Side-chain edits in a minibinder against phosphocarrier protein HPr

Target sequence, HPr: MKKFNYIIKDQIGIHARPASLLVKKAQKYESKVTIESKGESSDAKKLMAVLSMGIKCGDEVIITIEGNDENQVYTELPNFFSEHL

Starting minibinder, 74 residues: NNLPDRVDSFTPAQMRRFERHYFRQHRDDIQAEIRRVRAAGTPDARRQVRELRQEWEDMIRLFREGLEEWRARQ

The two are predicted to dock like this:
Amino acid sequence: MKKFNYIIKDQIGIHARPASLLVKKAQKYESKVTIESKGESSDAKKLMAVLSMGIKCGDEVIITIEGNDENQVYTELPNFFSEHL
Amino acid sequence: NNLPDRVDSFTPAQMRRFERHYFRQHRDDIQAEIRRVRAAGTPDARRQVRELRQEWEDMIRLFREGLEEWRARQ
Repeated sequence: MKKFNYIIKDQIGIHARPASLLVKKAQKYESKVTIESKGESSDAKKLMAVLSMGIKCGDEVIITIEGNDENQVYTELPNFFSEHL
Repeated sequence: NNLPDRVDSFTPAQMRRFERHYFRQHRDDIQAEIRRVRAAGTPDARRQVRELRQEWEDMIRLFREGLEEWRARQ
């Protein structure tokens, strides 16, 4: 299991476009990817679940990764957050 | 897969409003980006526009998958 956090910098938060890009990227990995914020968590491979969290600028998210390719995900996924969120 | 399923409690009316909100939001973002890419006039503008349209279609697909799951739980 691998875990990292990120503080959202996008002024609108995890809105429709970055959410769909995140979900599409997460779906390419075998590992389970969970996004957690403010005591709520969702499967990061499901667009509606991610959007329903209402994550805003300044919110902390915790990403949990568990699976056979978790080391690859842990290496690559933080770059997505820094580039898009 | 025991993650929170907050959307499972949406009524059909709530789901329609949720869908309309996020489709509009993404469409506006994509249209703005297409305008920016065309205004920049780079040699790869046509490719970038194709990729942006693909992002939109991917979002529609992902959202419809979620709608199917939500309907199955109603």

The site was mostly helical. In the starting model, the binder's two helices covered a hydrophobic patch formed by the target's Leu47, Met48 and Leu51, along with a more polar stretch from His15 to Lys24 that included Arg17. A loop near the binder's N-terminus reached the target's Glu40, on a strand.

All structures and outcomes here were computed, so each verdict reflects a predicted interface and no measured affinity. Every candidate was made from the best design so far, called the template, and compared with it. Edits always refer to binder positions.

1. Swapped into the template, E33K, D58N and R73K greatly impaired predicted binding. In binder helix 2, Asp58 had formed a salt bridge with the target's Lys24, whereas neutral Asn58 only rested against it. In helix 1, Lys33 put a positive charge beside the target's Arg17. Binder position 73 had no steady contact either way. Lost attraction and added repulsion probably both hurt, though their shares could not be separated. The template stayed.

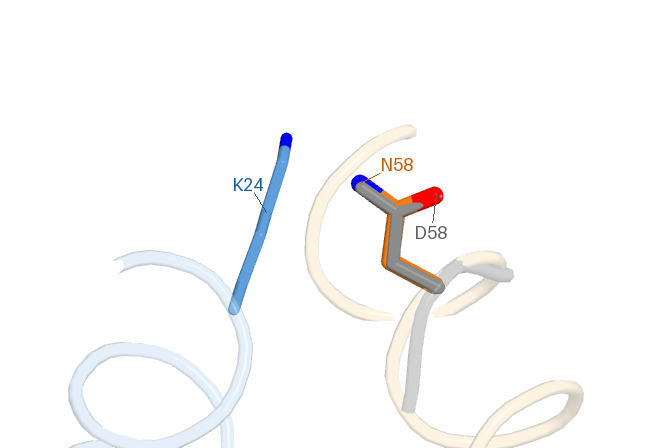
D58N beside target Lys24, with the old side chain gray, the new one orange and the target blue, as in all close-ups. Only one of the repeated predictions is pictured each time, with dashes for its possible hydrogen bonds; some don't hold up in repeat predictions, and the text doesn't count them.

2. Relative to the template, L52S made the design a poorer predicted binder, and it was dropped. Leu52, in binder helix 2, had only grazed the target's Arg17, and serine made no steady contact. The binder's Met59 and Leu62 also lost touch with the target's Leu47. Since serine is smaller and favors helices less, the leucine may have helped position the helix.

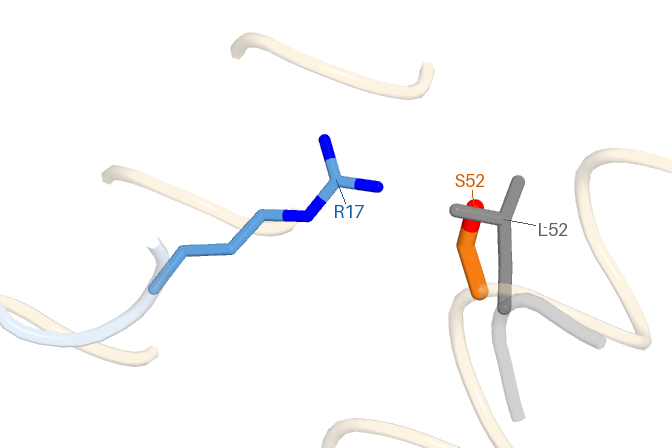
L52S shown with target Arg17.

3. With Y22S, predicted binding was essentially unaffected. Tyr22, in binder helix 1, had lain against the target's Ala16 and Leu51, which serine scarcely reached. The binder's Gln25 also eased off the target's Ala16, while its Glu55 settled against the target's Arg17. The ring seemed dispensable in this setting, but the template was unchanged.

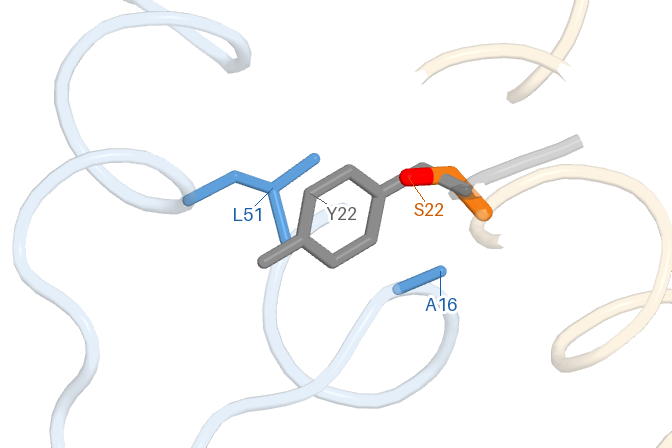
Y22S shown with target Ala16 and Leu51.

4. P4Q with F18V was a predicted setback and was not kept. Phe18, in binder helix 1, had covered the target's Met48, Leu51 and Ser52, while valine merely brushed Met48. The binder's Met59 and Phe63 also lost contacts on that patch. Binder loop position 4 was peripheral with either residue. Reduced hydrophobic coverage was the likelier cause, although neither edit was tested alone.

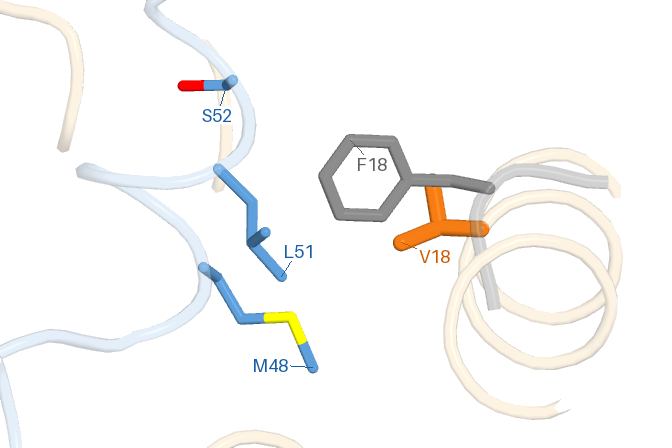
F18V shown with target Met48, Leu51 and Ser52.

5. Against the template, E55V with L62R was computed to be far weaker, and it was discarded. In binder helix 2, Glu55 had paired with the target's Arg17 and touched Leu21, while Leu62 had sat against the target's Val23 and Leu47. The candidate could not be placed reliably on HPr, so its contacts were unknown. Removing a salt bridge and bringing charge to a nonpolar spot were both plausible liabilities.

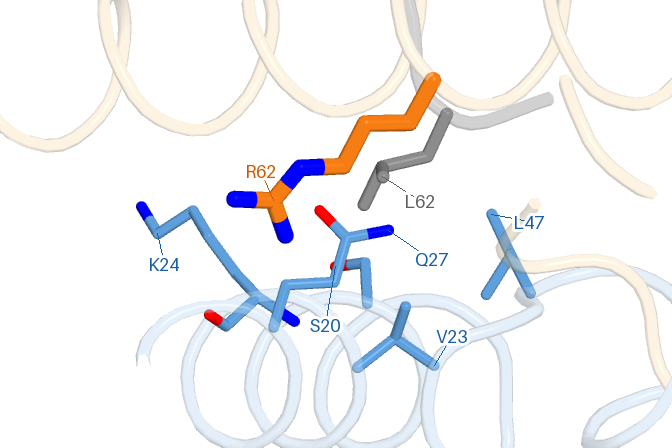
L62R laid onto the earlier design's pose, with target Ser20, Val23, Lys24, Gln27 and Leu47.

6. Introduced together, V7T and Y22H boosted predicted binding. In the binder's loop, Thr7 met the target's Met48 as valine had. The binder's His22 kept contact with the target's Leu51 but gave up Ala16. Elsewhere, binder Leu3 reached target Thr34 and binder Asp5 reached target Ala49, while helix 1 lost some packing at Gln25 and Asp29. A better-seated loop may have helped, but neither edit could be credited alone. Both entered the template.

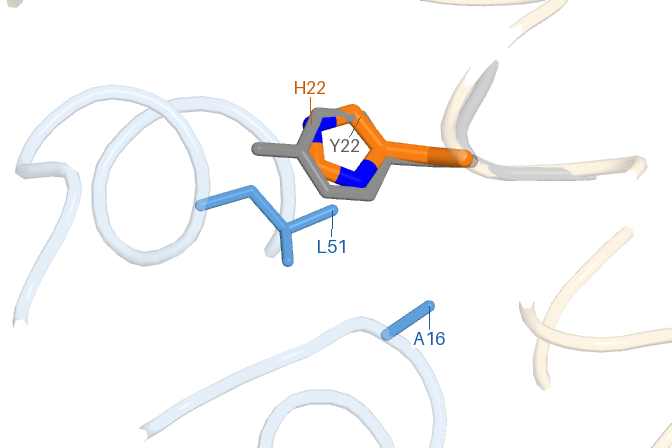
Y22H shown with target Ala16 and Leu51.

7. M59F made the design a better predicted binder than the template. Met59, in binder helix 2, had touched the target's Ser20 and Leu47. Phenylalanine preserved those contacts and extended to the target's Ala16. A broad, rigid ring probably filled this space between the target's helices better than flexible methionine did. Phe59 was carried forward.

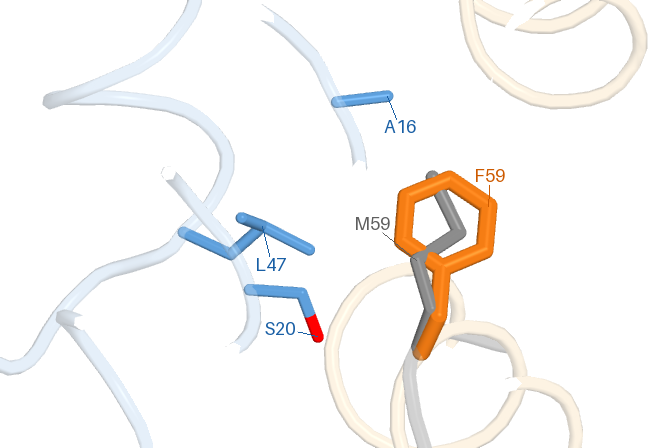
M59F shown with target Ala16, Ser20 and Leu47.

8. With I30K and F59Y, modelled binding suffered badly. Ile30, in binder helix 1, had leaned on the target's Arg17, and lysine brought a like charge close to it. The binder's Asp29 also lost its hydrogen bond to the target's His15. Binder Tyr59 retained the phenylalanine's contacts. Repulsion was a reasonable explanation, as in candidate 1, but burying the tyrosine hydroxyl might also have been costly. Neither edit was kept.

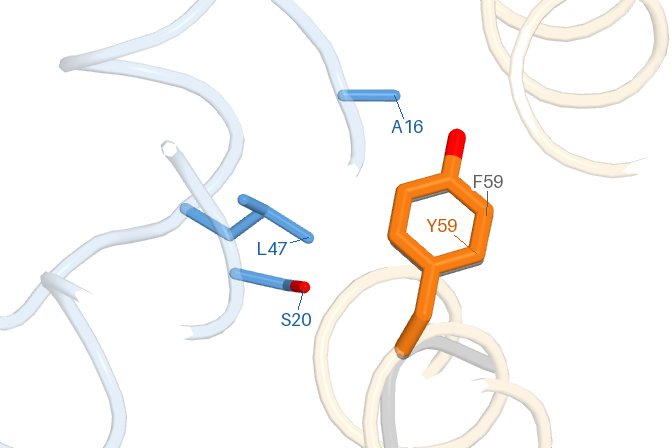
F59Y shown with target Ala16, Ser20 and Leu47.

9. E55W was a large predicted setback. Tryptophan touched the target's Ala16, Arg17 and Leu21, and hydrogen-bonded to Ser20 and the Arg17 backbone. However, the salt bridge to Arg17 was gone, and the binder's Gln25 and His26 lost contacts along the target's His15 to Arg17. The bulky ring apparently sacrificed a charge pair and disturbed helix 1, which its new contacts did not repay. The template kept Glu55.

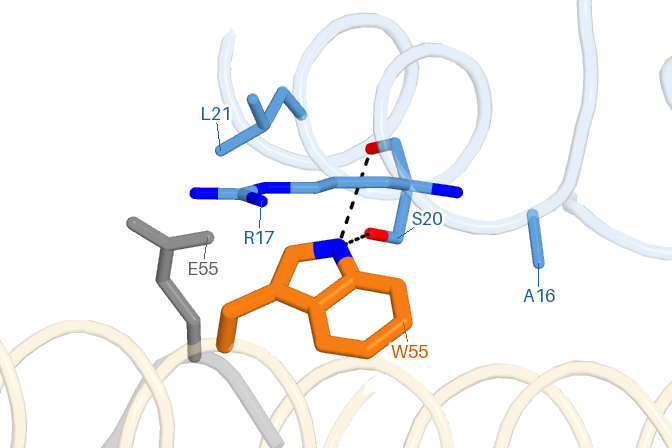
E55W shown with target Ala16, Arg17, Ser20 and Leu21.

10. Compared with the template, P4R, D5S and D29E together came out about equivalent in prediction. In the binder's loop, Arg4 stayed marginal near the target's Ser41 and Ser42, and Ser5 kept the contact with target Ala49. The longer Glu29 in binder helix 1 preserved the hydrogen bond to target His15 and added a salt bridge to target Arg17. Meanwhile, the binder's Thr7 and Phe18 came off the target's Met48, perhaps cancelling that gain. The template stood.

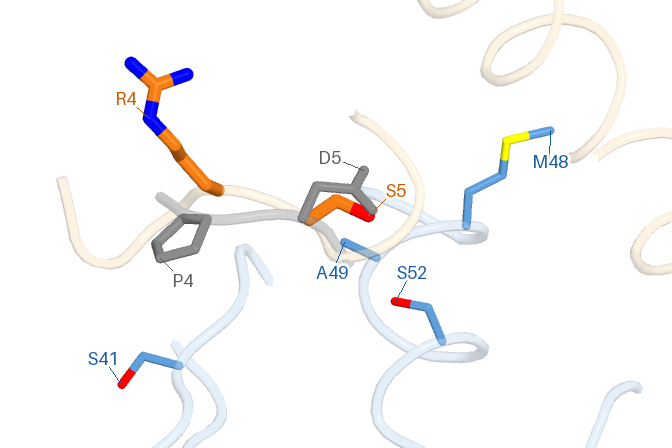
D5S and P4R shown with target Ser41, Met48, Ala49 and Ser52.

11. Placed in the template, R6W impaired predicted binding. Arg6, in the binder's loop, had formed a salt bridge with the target's Glu40 and touched Ser52. Tryptophan lay against both but could not pair with the charge, and the binder's Thr7 and Phe18 lost the target's Met48. Charge appeared more useful than bulk here, and Arg6 remained.

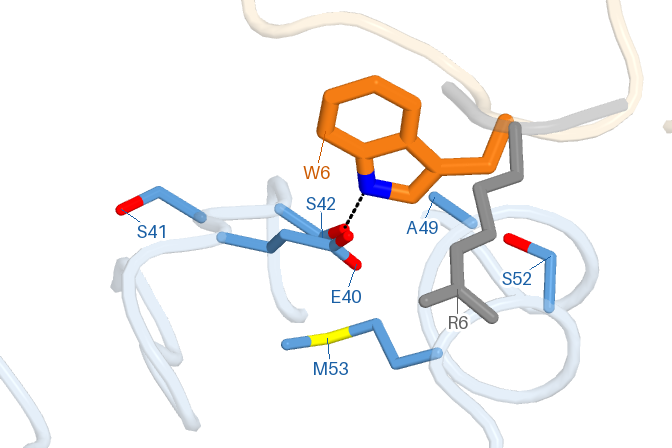
R6W shown with target Glu40, Ser41, Ser42, Ala49, Ser52 and Met53.

12. Relative to the template, E55Q with W70V gave a poorer predicted binder. Binder Gln55 still touched the target's Leu21 but lacked the salt bridge to Arg17, which paired with the binder's Asp29 instead. Farther along helix 2, Val70 hardly reached the target's Met48, where tryptophan had rested, and the binder's Thr7 and Met15 lost Met48 too. Either the neutralized acid or the thinner hydrophobic cover could have been responsible. Both edits were dropped.

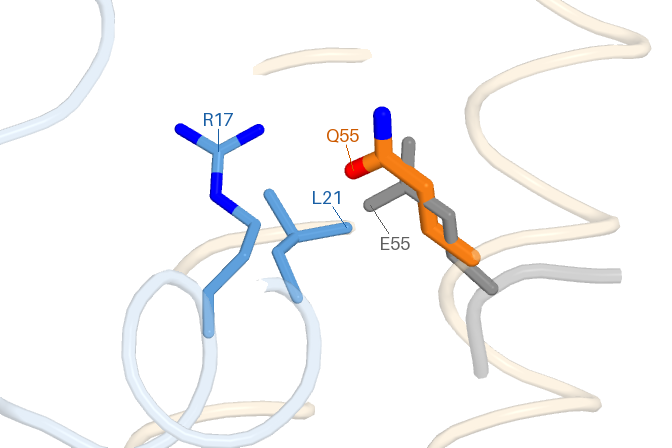
E55Q shown with target Arg17 and Leu21.

13. With F18M and D29W, predicted binding suffered, so the template was retained. Binder Met18 reached the target's Met48, Leu51 and Ser52, as phenylalanine had. Binder Trp29 stayed against the target's Arg17 but lost the hydrogen bond to His15. The binder's Met15 and Ile30 also slipped from the target's Met48 and Arg17, respectively. The missing hydrogen bond may have mattered, though a looser fit from methionine could not be excluded.

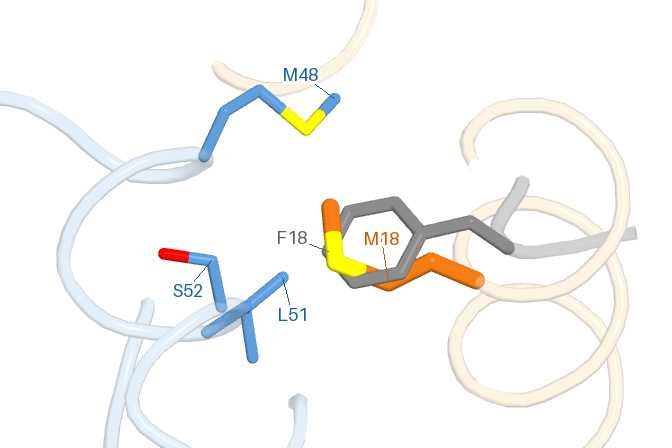
F18M shown with target Met48, Leu51 and Ser52.

14. The combination of D5S, H22Y and F63W was a predicted improvement. Binder Ser5 held the contact with target Ala49, and the restored Tyr22 reached target Ala16 as well as Leu51. In binder helix 2, Trp63 touched only the target's Met48, whereas phenylalanine had also met Leu47 and Leu51. The loop's contacts shifted, with binder Arg6 settling against target Glu40 and Met53, and binder Leu3 trading target Thr34 and Asp43 for Ser41. These mixed changes singled out no one edit. All three entered the template.

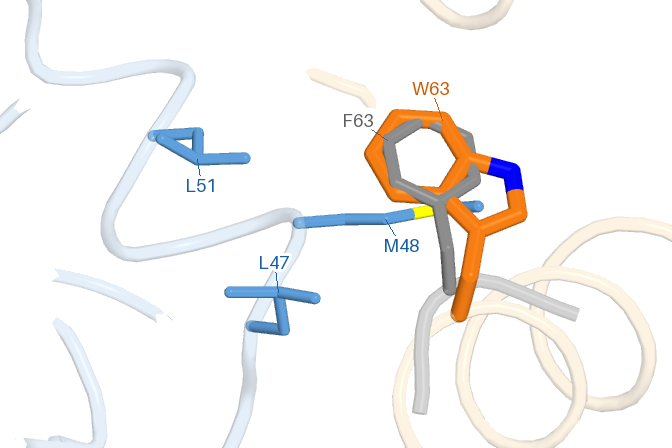
F63W shown with target Leu47, Met48 and Leu51.

15. Against the template, E19R with W63F was computed to be about equivalent. Position 19, in binder helix 1, made no steady contact with either side chain. Binder Phe63 regained the target's Leu47 and Leu51, while binder Leu62 gained target Lys24 and binder Glu69 lost its packing against target Lys46. Either ring seemed acceptable at position 63, which argued against crediting tryptophan alone for the previous gain. The template did not change.

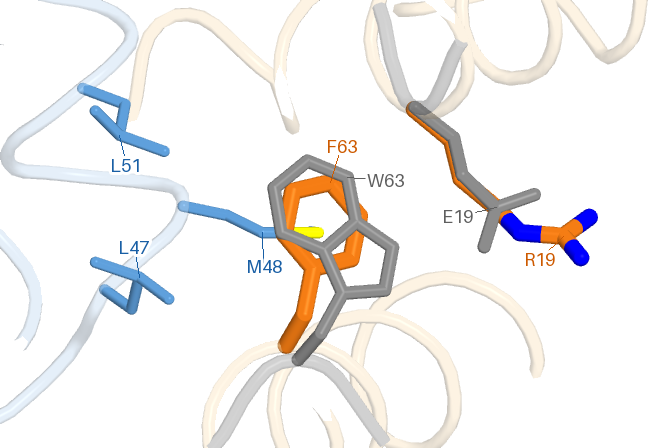
W63F and E19R shown with target Leu47, Met48 and Leu51.

16. Swapped into the template, Q25I, E55D and L62Q impaired predicted binding. In binder helix 1, Ile25 lost the glutamine's contact with target His15 and its hydrogen bond to the target's Ala16 backbone. Binder Asp55 kept the negative charge but made no salt bridge to target Arg17, presumably being too short. Binder Gln62 retained the leucine's contacts with target Ser20, Val23 and Leu47 and added hydrogen bonding to Ser20. Any benefit from that seemed outweighed, and the edits were dropped.

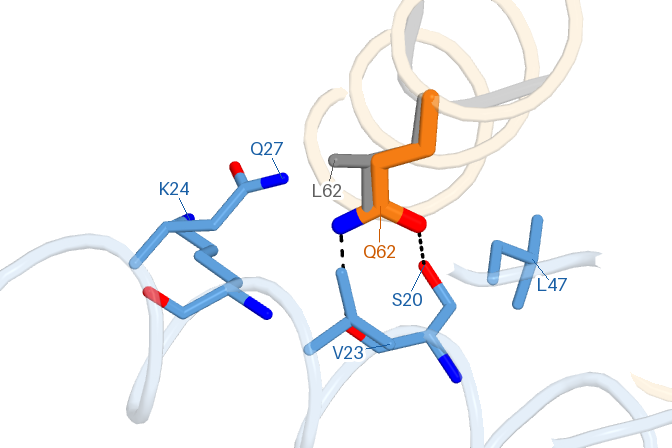
L62Q shown with target Ser20, Val23, Lys24, Gln27 and Leu47.

The best design overall was candidate 14, which differed from the start by D5S, V7T, M59F and F63W. It was predicted to bind far better than the starting design, and its interface was modelled with confidence.

Final sequence: NNLPSRTDSFTPAQMRRFERHYFRQHRDDIQAEIRRVRAAGTPDARRQVRELRQEWEDFIRLWREGLEEWRARQ

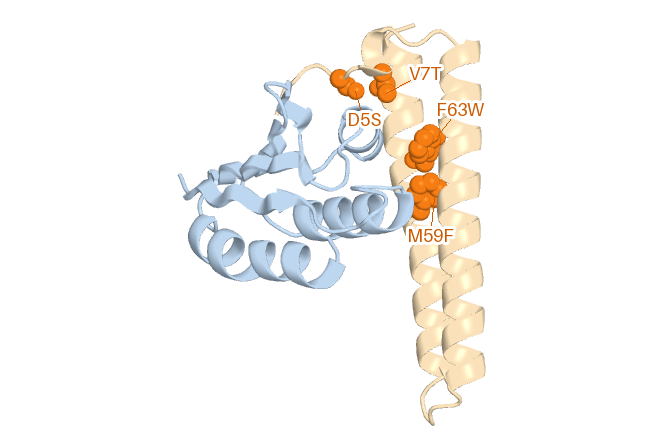
The whole final complex, with HPr pale blue, the binder pale orange and the side chains that differ from the start as orange spheres.

Taken together, the predictions favored hydrophobic coverage of the target's Leu47, Met48 and Leu51, bordered by complementary charges. On the binder, phenylalanine at 59 was the only gain traced to a single edit. Phe18 and Leu62 also appeared worth keeping, though they were replaced only alongside other edits, and Leu52 beat serine despite little direct contact. Binder position 63 accepted phenylalanine or tryptophan, and position 22 tolerated even serine. Ser5 and Thr7 in the loop arrived in favorable combinations, so their own contributions remained uncertain.

Around that core, the predictions favored binder Glu55, with both the charge and the reach to pair with target Arg17, and binder Arg6 opposite target Glu40. Less direct evidence supported an acid at binder position 58 for target Lys24, aspartate or glutamate at 29 for target His15, and glutamine at 25 for the target's Ala16 backbone. The predictions went against designs that put lysine near target Arg17, shrank the large side chains at binder positions 18 or 70 over target Met48, or traded a salt bridge for a bulky aromatic ring.